# Mutating an antibody Fv against a DUF4357 domain

The starting design was an antibody Fv modelled against a DUF4357 domain-containing protein from Lactobacillales.

Target: MNQGKKETIIAHGKQTSEGFVIFKGSNIKPVTVKSVPAKTLKDRERANLDDNFVLLEDTLFNSPSSAASFVTGYSINGKDAWKDEKGRTLNEIEKSE

Starting design: VH: QVQLVQSGAEVKKPGSSVKVSCKASGGSISNNVFSWVRQAPGQGLEWMGWIYQILRNINYAQKFQGRVIITADESSNTAYMELNSLKSEDTAVYYCAKNKDEDTDGFLLNYPIILDIWGQGTMVTVSS VL: DIVLTQTPLSLPVSLGDQASISCRSSQSLLNSNGNTYLHWYLQKPGQSPKLLIYKVSNRDSGVPDRFSGSGSGTDFTLKISRVEAEDLGVYFCSQSKNDDSITFGAGTKLELK

Here is the predicted structure of the unmutated complex.
Amino acid sequence: MNQGKKETIIAHGKQTSEGFVIFKGSNIKPVTVKSVPAKTLKDRERANLDDNFVLLEDTLFNSPSSAASFVTGYSINGKDAWKDEKGRTLNEIEKSE
Amino acid sequence: QVQLVQSGAEVKKPGSSVKVSCKASGGSISNNVFSWVRQAPGQGLEWMGWIYQILRNINYAQKFQGRVIITADESSNTAYMELNSLKSEDTAVYYCAKNKDEDTDGFLLNYPIILDIWGQGTMVTVSS
Amino acid sequence: DIVLTQTPLSLPVSLGDQASISCRSSQSLLNSNGNTYLHWYLQKPGQSPKLLIYKVSNRDSGVPDRFSGSGSGTDFTLKISRVEAEDLGVYFCSQSKNDDSITFGAGTKLELK
């Protein structure tokens, strides 16, 4: 991984009936914590990333949490992490609906 | 909308510490990115660090690394900035600021640092 | 750190004038994701800074369309088509290309002649 690059990390995504999609052009954190989940490492190895850790194609994940872990490099609750245009998390949207 | 209210002015001696609070209303401290920025009298703006609690991510400006501690308390919806080993050069107004949400379709995980809502500022004066 | 150099540092104007403020970066502000993270803030006398323009040319909500931003790479410009009294104050450019190093220009004071 390129540990010297600290570029601002922004991932865009959408929830679909087949899972959570991270859009082409999203970047992911190149530096990971020491205890990176095995699934996240596998997802990163399979993904179509350029040398700057930018996605070259839309990429589907089973869940918002697996998508968030892919971006951050650690296990995280994606329903609390992904926010819409109004700043609402997935949990907040589901609770209000 | 989100509003940020900071603690009152402080007068401190060199070598001491200050802890400034920033209470959010109309939004969650943990689900937003918050920065601390200071401004010496008659001078420009200097970024000190940011916190995004939900992603467990904190960054400090290199100049302040080791002297600044930025925290957030979800239960009181308040962010804090502590600056240690104060010097006269630390005399400034200290601002907390919330990062802008992007107006795009779908969902974002993180955000570029773009400061759209600012607290009123807290004057910290360091003098003997 | 990425250094932002603003010119001029002081800009005397008459109301109704067009004003132009330059910000030059020591490095490209283009992120590998295709975005350019250059922003503009206005600090009116006695007030906190206020966001005007983000990502080069996007006006924040409620910012009048007489404000426009342009530029790419290392060279950026903020223009005010007709200066009003409420526009007076200090303008800062800022960059956030890297999330661990946010910097500001020294500011440009827009003031009456």

Numbering is sequential along each chain. Binder residues are marked heavy or light, and all others belong to the target.

The heavy CDR3 loop lay along a target strand, with heavy F107, L108 and L109 making backbone hydrogen bonds to G13, K83 and A11, respectively. Heavy D101 formed a salt bridge with K83, while the light chain met the K6–T8 loop and N27. All structures and binding effects were computed, not measured. Each candidate was built on and compared with the reference, the best design up to that point.

## Heavy L108->Y, L109->I and Y111->I

Heavy L108 lay against H12, heavy L109 against A68, T72, A81 and W82, and heavy Y111 grazed T8 and I9. Mutating all three gave a candidate far inferior by the score. No reliable pose emerged, leaving the cause unresolved.

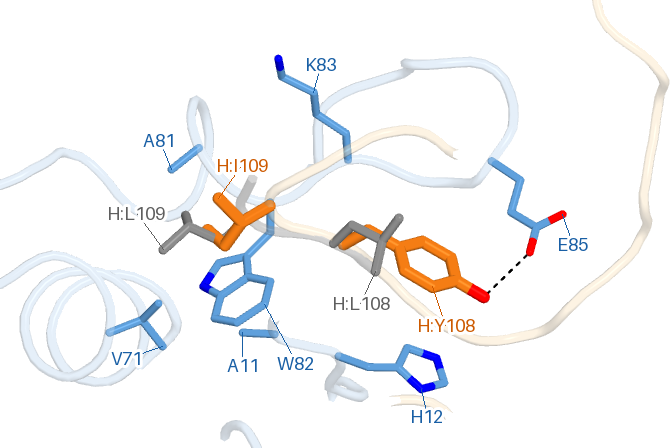
Heavy L109->I and L108->Y near A11, H12 and W82, with old side chains gray, new ones orange and target residues blue. Throughout, dashed lines are the polar contacts of just the one model drawn; a bond that most other predictions lack is treated as absent in the text.

## Heavy N57->E

Heavy N57, in CDR2, had no consistent target contact. Far superior by the score, the glutamate candidate became the reference. Heavy E57 formed a salt bridge with K29 and both packed against and hydrogen-bonded to Y74, while heavy Y111 gained contact with K29. Added length and negative charge probably let it engage a previously unused lysine.

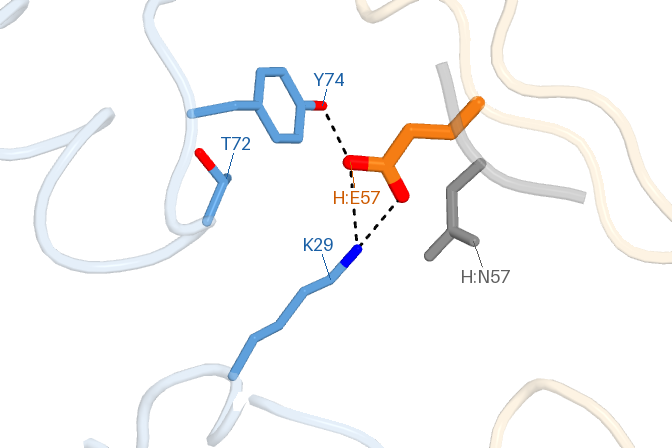
Heavy N57->E with K29, T72 and Y74.

## Heavy L108->M

Heavy L108 now rested on I10 and H12. Methionine proved inferior by the score. It kept those contacts, but the heavy E57 salt bridge to K29 disappeared and light D99 paired with that lysine instead. The flexible side chain may have steadied the loop less well.

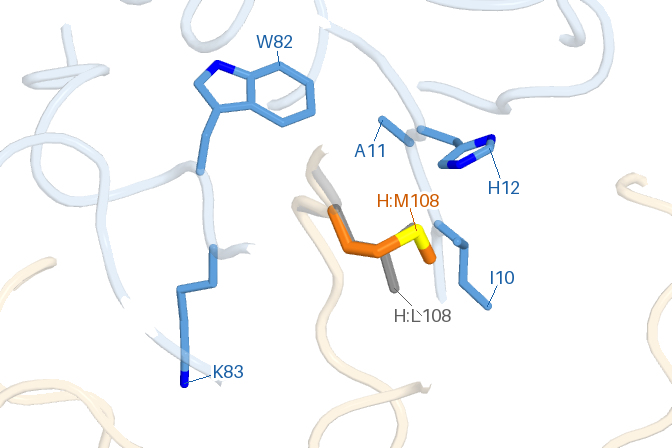
Heavy L108->M with I10, H12 and K83.

## Heavy L108->F, heavy L109->I and light N98->Y

Heavy L108 covered I10 and H12, heavy L109 sat among A68, V71, T72, A81 and W82, and light N98 touched K6. The combination was superior by the score, and all three mutations joined heavy E57 in the reference. Heavy F108 kept its partners, heavy I109 lost only T72, and light Y98 also reached E7. Broader aromatic packing may have helped, although no mutation was isolated.

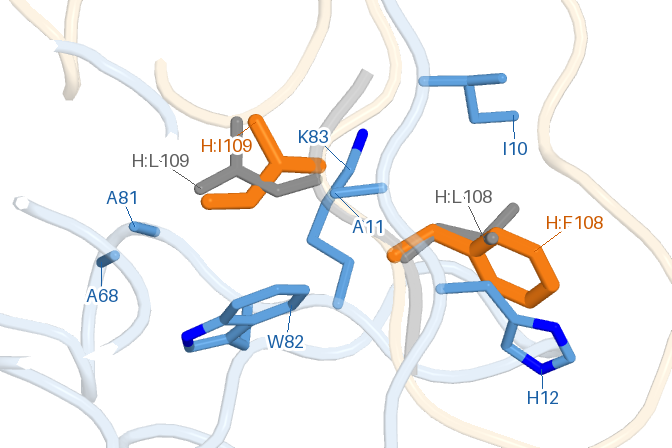
Heavy L109->I and L108->F with I10, H12, A68 and W82.

## Light L30->Q

Light L30 only brushed E7. The score was essentially unchanged with glutamine, and the reference stayed. The new side chain was equally peripheral, which probably explained the tolerance.

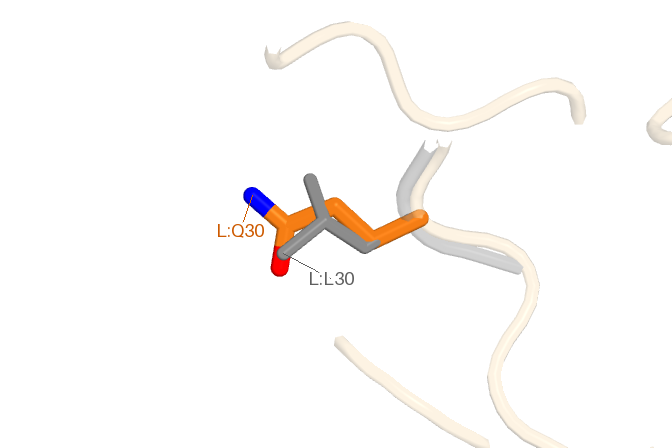
Light L30->Q, with no target residue near enough to draw.

## Heavy E57->P, heavy F108->Y and light Y98->F

Heavy E57 engaged K29 and Y74, heavy F108 lay on I10 and H12, and light Y98 on K6 and E7. By the score, this candidate was inferior. Both aromatics kept their packing, and heavy Y108 added a hydrogen bond to H12, but heavy P57 made no lasting contact. Losing the glutamate was the likeliest cost, even though light D99 picked up K29.

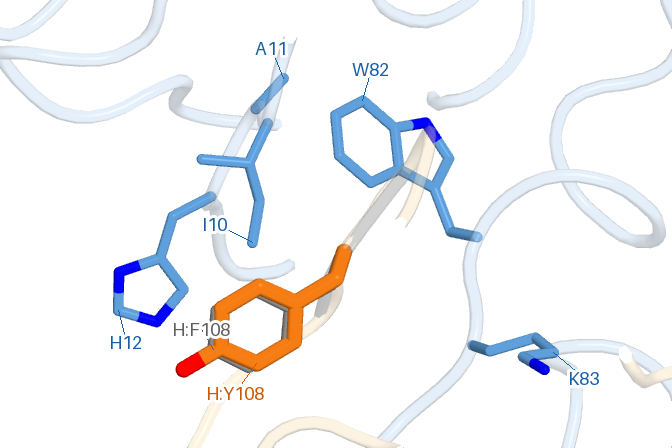
Heavy F108->Y with I10, H12 and K83.

## Heavy F108->W

The ring of heavy F108 rested against I10 and H12. Tryptophan was about level by the score and was not adopted. It preserved that packing and the backbone bond to K83, suggesting room for a larger ring without added benefit.

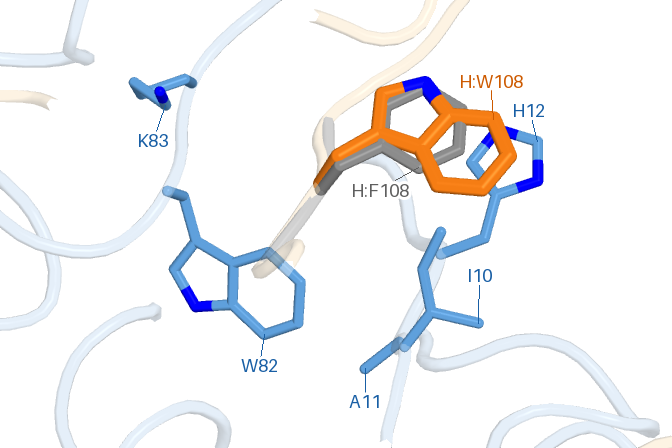
Heavy F108->W with I10, H12 and K83.

## Heavy I109->W

Heavy I109 nestled among A68, V71, A81 and W82. Here tryptophan was far inferior by the score. It additionally reached T72 and I76, but heavy F108 lost I10 and heavy L55 lost its backbone bond to Y74. The bulky ring probably overfilled the pocket and displaced its neighbors.

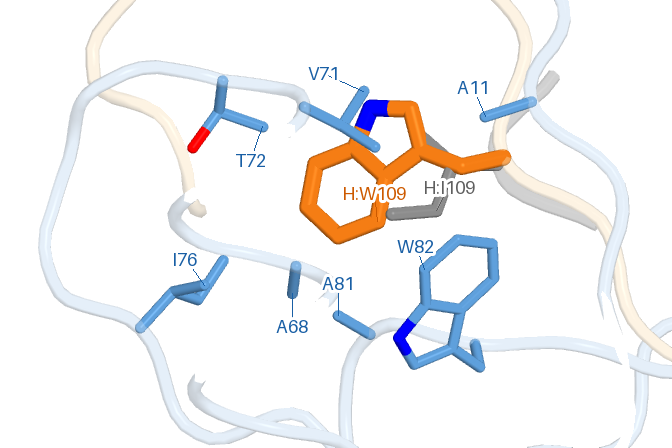
Heavy I109->W with A68, V71, I76 and W82.

## Heavy F107->T

Heavy F107 was surrounded by F20, W82, K83, D84, L90 and I93. Threonine left the candidate far inferior by the score, with no dependable pose. A small polar side chain presumably could not fill this largely hydrophobic pocket.

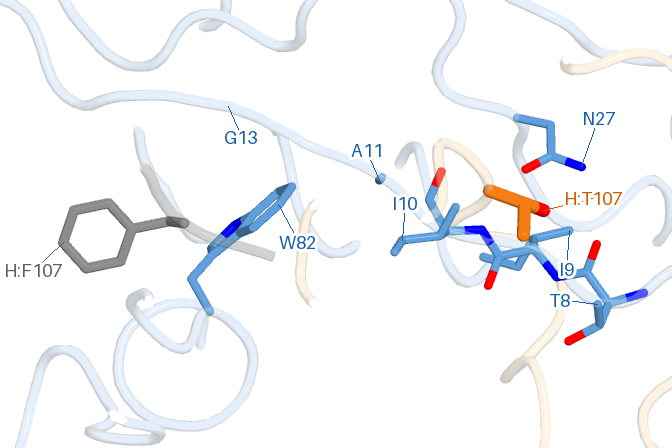
Heavy F107->T, overlaid on the earlier pose, with A11, G13 and W82.

## Heavy D103->E, heavy P112->S and light D99->N

Heavy D103 grazed E85, heavy P112 packed against T8 and I10, and light D99 hydrogen-bonded to K6 and T8. The score hardly moved, so the reference stood. Heavy E103 remained marginal, heavy S112 made only faint contact, and light N99 kept backbone bonds to both partners. A new hydrogen bond from heavy N59 to K6 may have helped offset losses, including the light K97 salt bridge to E7.

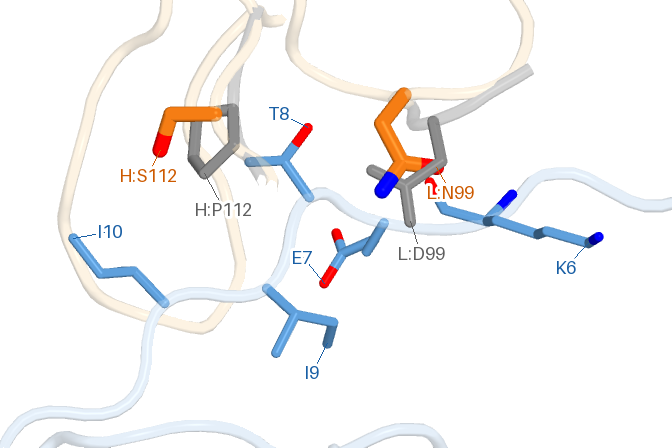
Light D99->N and heavy P112->S with K6, T8 and I10.

## Heavy N32->L

Heavy N32 hydrogen-bonded to K83. Leucine was comparable by the score and was not kept. It made no stable contact, implying that the original bond contributed little.

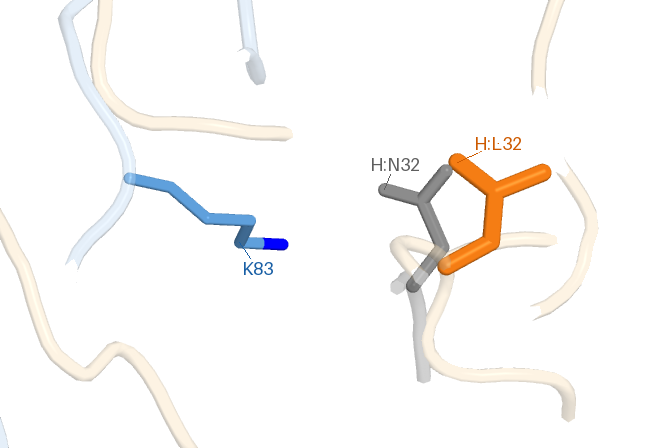
Heavy N32->L with K83.

## Heavy E57->P, T104->A and F108->R

Heavy E57 held K29 and Y74, heavy T104 skimmed E85, and heavy F108 covered I10 and H12. Together the mutations were far inferior by the score. Heavy P57 only brushed Y74, heavy A104 stayed marginal, and heavy R108 no longer packed against H12. The earlier proline candidate, with tyrosine at heavy 108, had fallen less, suggesting an extra cost from losing the ring.

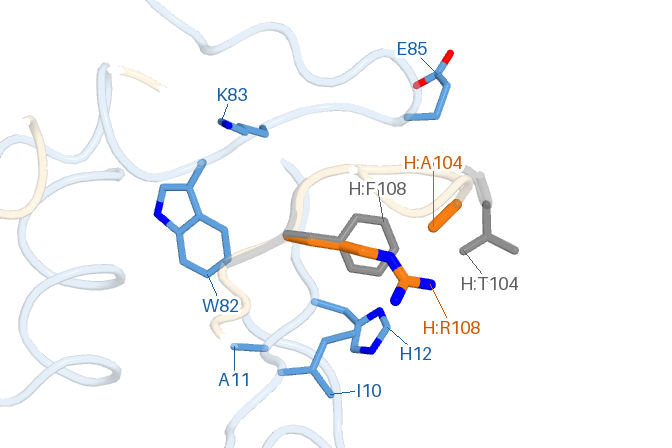
Heavy F108->R and T104->A with I10, H12 and E85.

## Heavy I54->T, heavy E102->L and light N31->G

Heavy I54 touched D80, heavy E102 touched I10, and light N31 lay against E7 while hydrogen-bonding to N27 and the T8 backbone. The result was inferior by the score. Heavy T54 kept its contact, heavy L102 scarcely reached the target, and light G31 lost its hydrogen bonds. That polar loss was a plausible, unisolated cause.

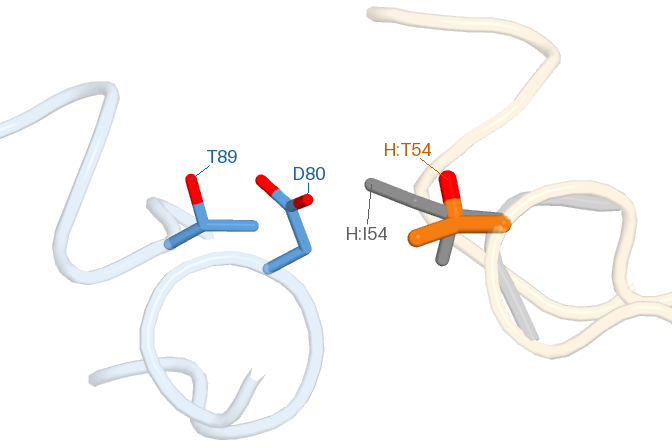
Heavy I54->T with D80 and T89.

## Heavy I109->Y, light N33->Y and light D99->W

Heavy I109 occupied the pocket by A68, light N33 hydrogen-bonded to N27, and light D99 to K6 and T8. This aromatic set was far inferior by the score. Heavy Y109 lost A68 and reached I9 and T72, light Y33 spread onto I10 and V54, and light W99 lost T8. As with tryptophan at heavy 109, heavy F108 lost I10, again suggesting crowding, although the light mutations may have contributed.

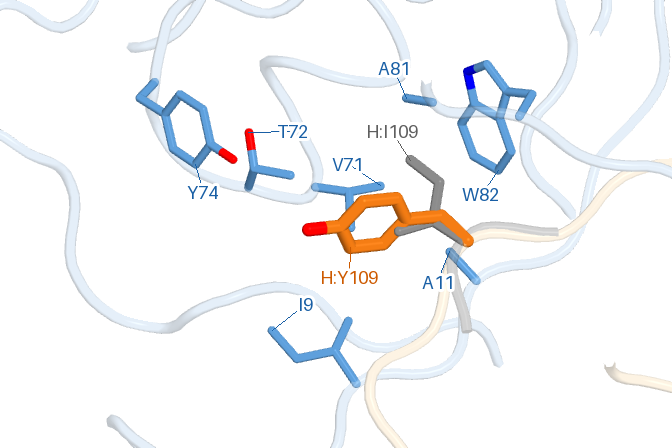
Heavy I109->Y with I9, V71, T72 and W82.

## Heavy N31->I, heavy D103->F and light N31->D

Heavy N31 contacted K83, T89 and E92, heavy D103 bordered E85, and light N31 engaged E7, T8 and N27. By the score, the candidate was far inferior. Heavy I31 lost the hydrogen bond to E92, and heavy F103 stayed peripheral. Light D31 gave up its hydrogen bonds and placed negative charge beside E7, so repulsion probably added to the losses.

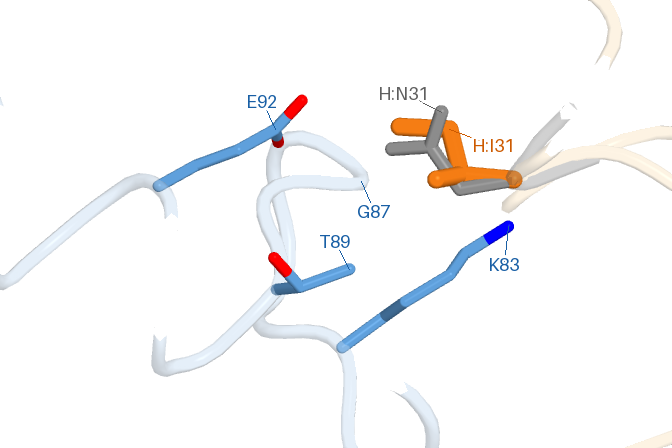
Heavy N31->I with K83, T89 and E92.

## Heavy F108->N, light N31->K and light S32->P

Heavy F108 lay on I10 and H12, light N31 hydrogen-bonded to T8 and N27, and light S32 hydrogen-bonded to E7 and touched N52. These mutations were far inferior by the score. The pose changed, with heavy N108 moving to E18 and L60–N62, and neither light K31 nor light P32 holding a contact. Weakening both chains' footholds probably undid the original arrangement.

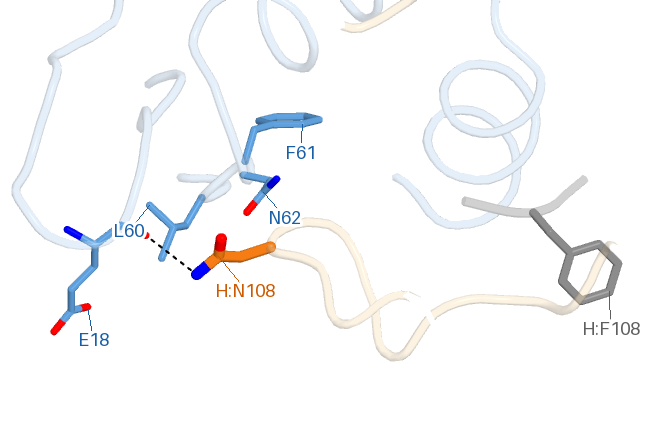
Heavy F108->N with E18, L60, F61 and N62, the old binder overlaid on the new pose.

## The final design and the target's preferences

The best design carried heavy N57->E, L108->F and L109->I with light N98->Y. It was far superior to the start by the score, with a confidently predicted interface.

Final design: VH: QVQLVQSGAEVKKPGSSVKVSCKASGGSISNNVFSWVRQAPGQGLEWMGWIYQILREINYAQKFQGRVIITADESSNTAYMELNSLKSEDTAVYYCAKNKDEDTDGFFINYPIILDIWGQGTMVTVSS VL: DIVLTQTPLSLPVSLGDQASISCRSSQSLLNSNGNTYLHWYLQKPGQSPKLLIYKVSNRDSGVPDRFSGSGSGTDFTLKISRVEAEDLGVYFCSQSKYDDSITFGAGTKLELK

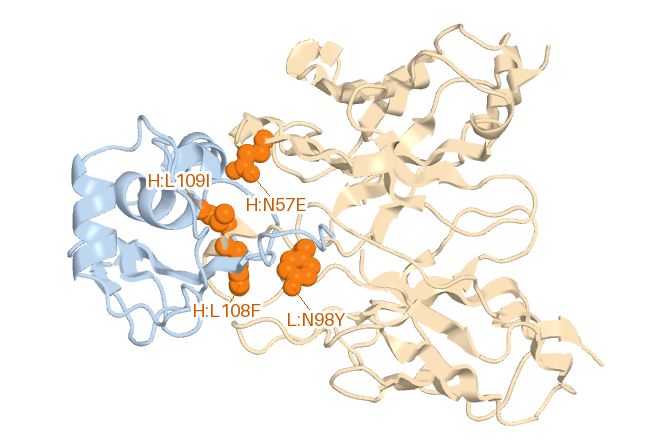
The final complex, with the target pale blue, the binder pale orange and side chains differing from the start as orange spheres.

The predictions favored a heavy CDR3 paired backbone to backbone with the I9–G13 strand and K83. Its core called for phenylalanine at heavy 107 in the F20, W82, L90 and I93 pocket, phenylalanine or tryptophan at heavy 108 over I10 and H12, and a compact aliphatic residue such as isoleucine at heavy 109.

Around that core, glutamate at heavy 57, facing K29 and Y74, gave the clearest predicted gain. Asparagine at light 31 and tyrosine at light 98 appeared to suit the K6–T8 loop, though neither was tested alone. Light 30 and heavy 32 tolerated the substitutions tried. The predictions argued against a small polar residue at heavy 107 and large rings at heavy 109 and, on evidence from combined mutations, against proline at heavy 57 and an acid at light 31 beside E7.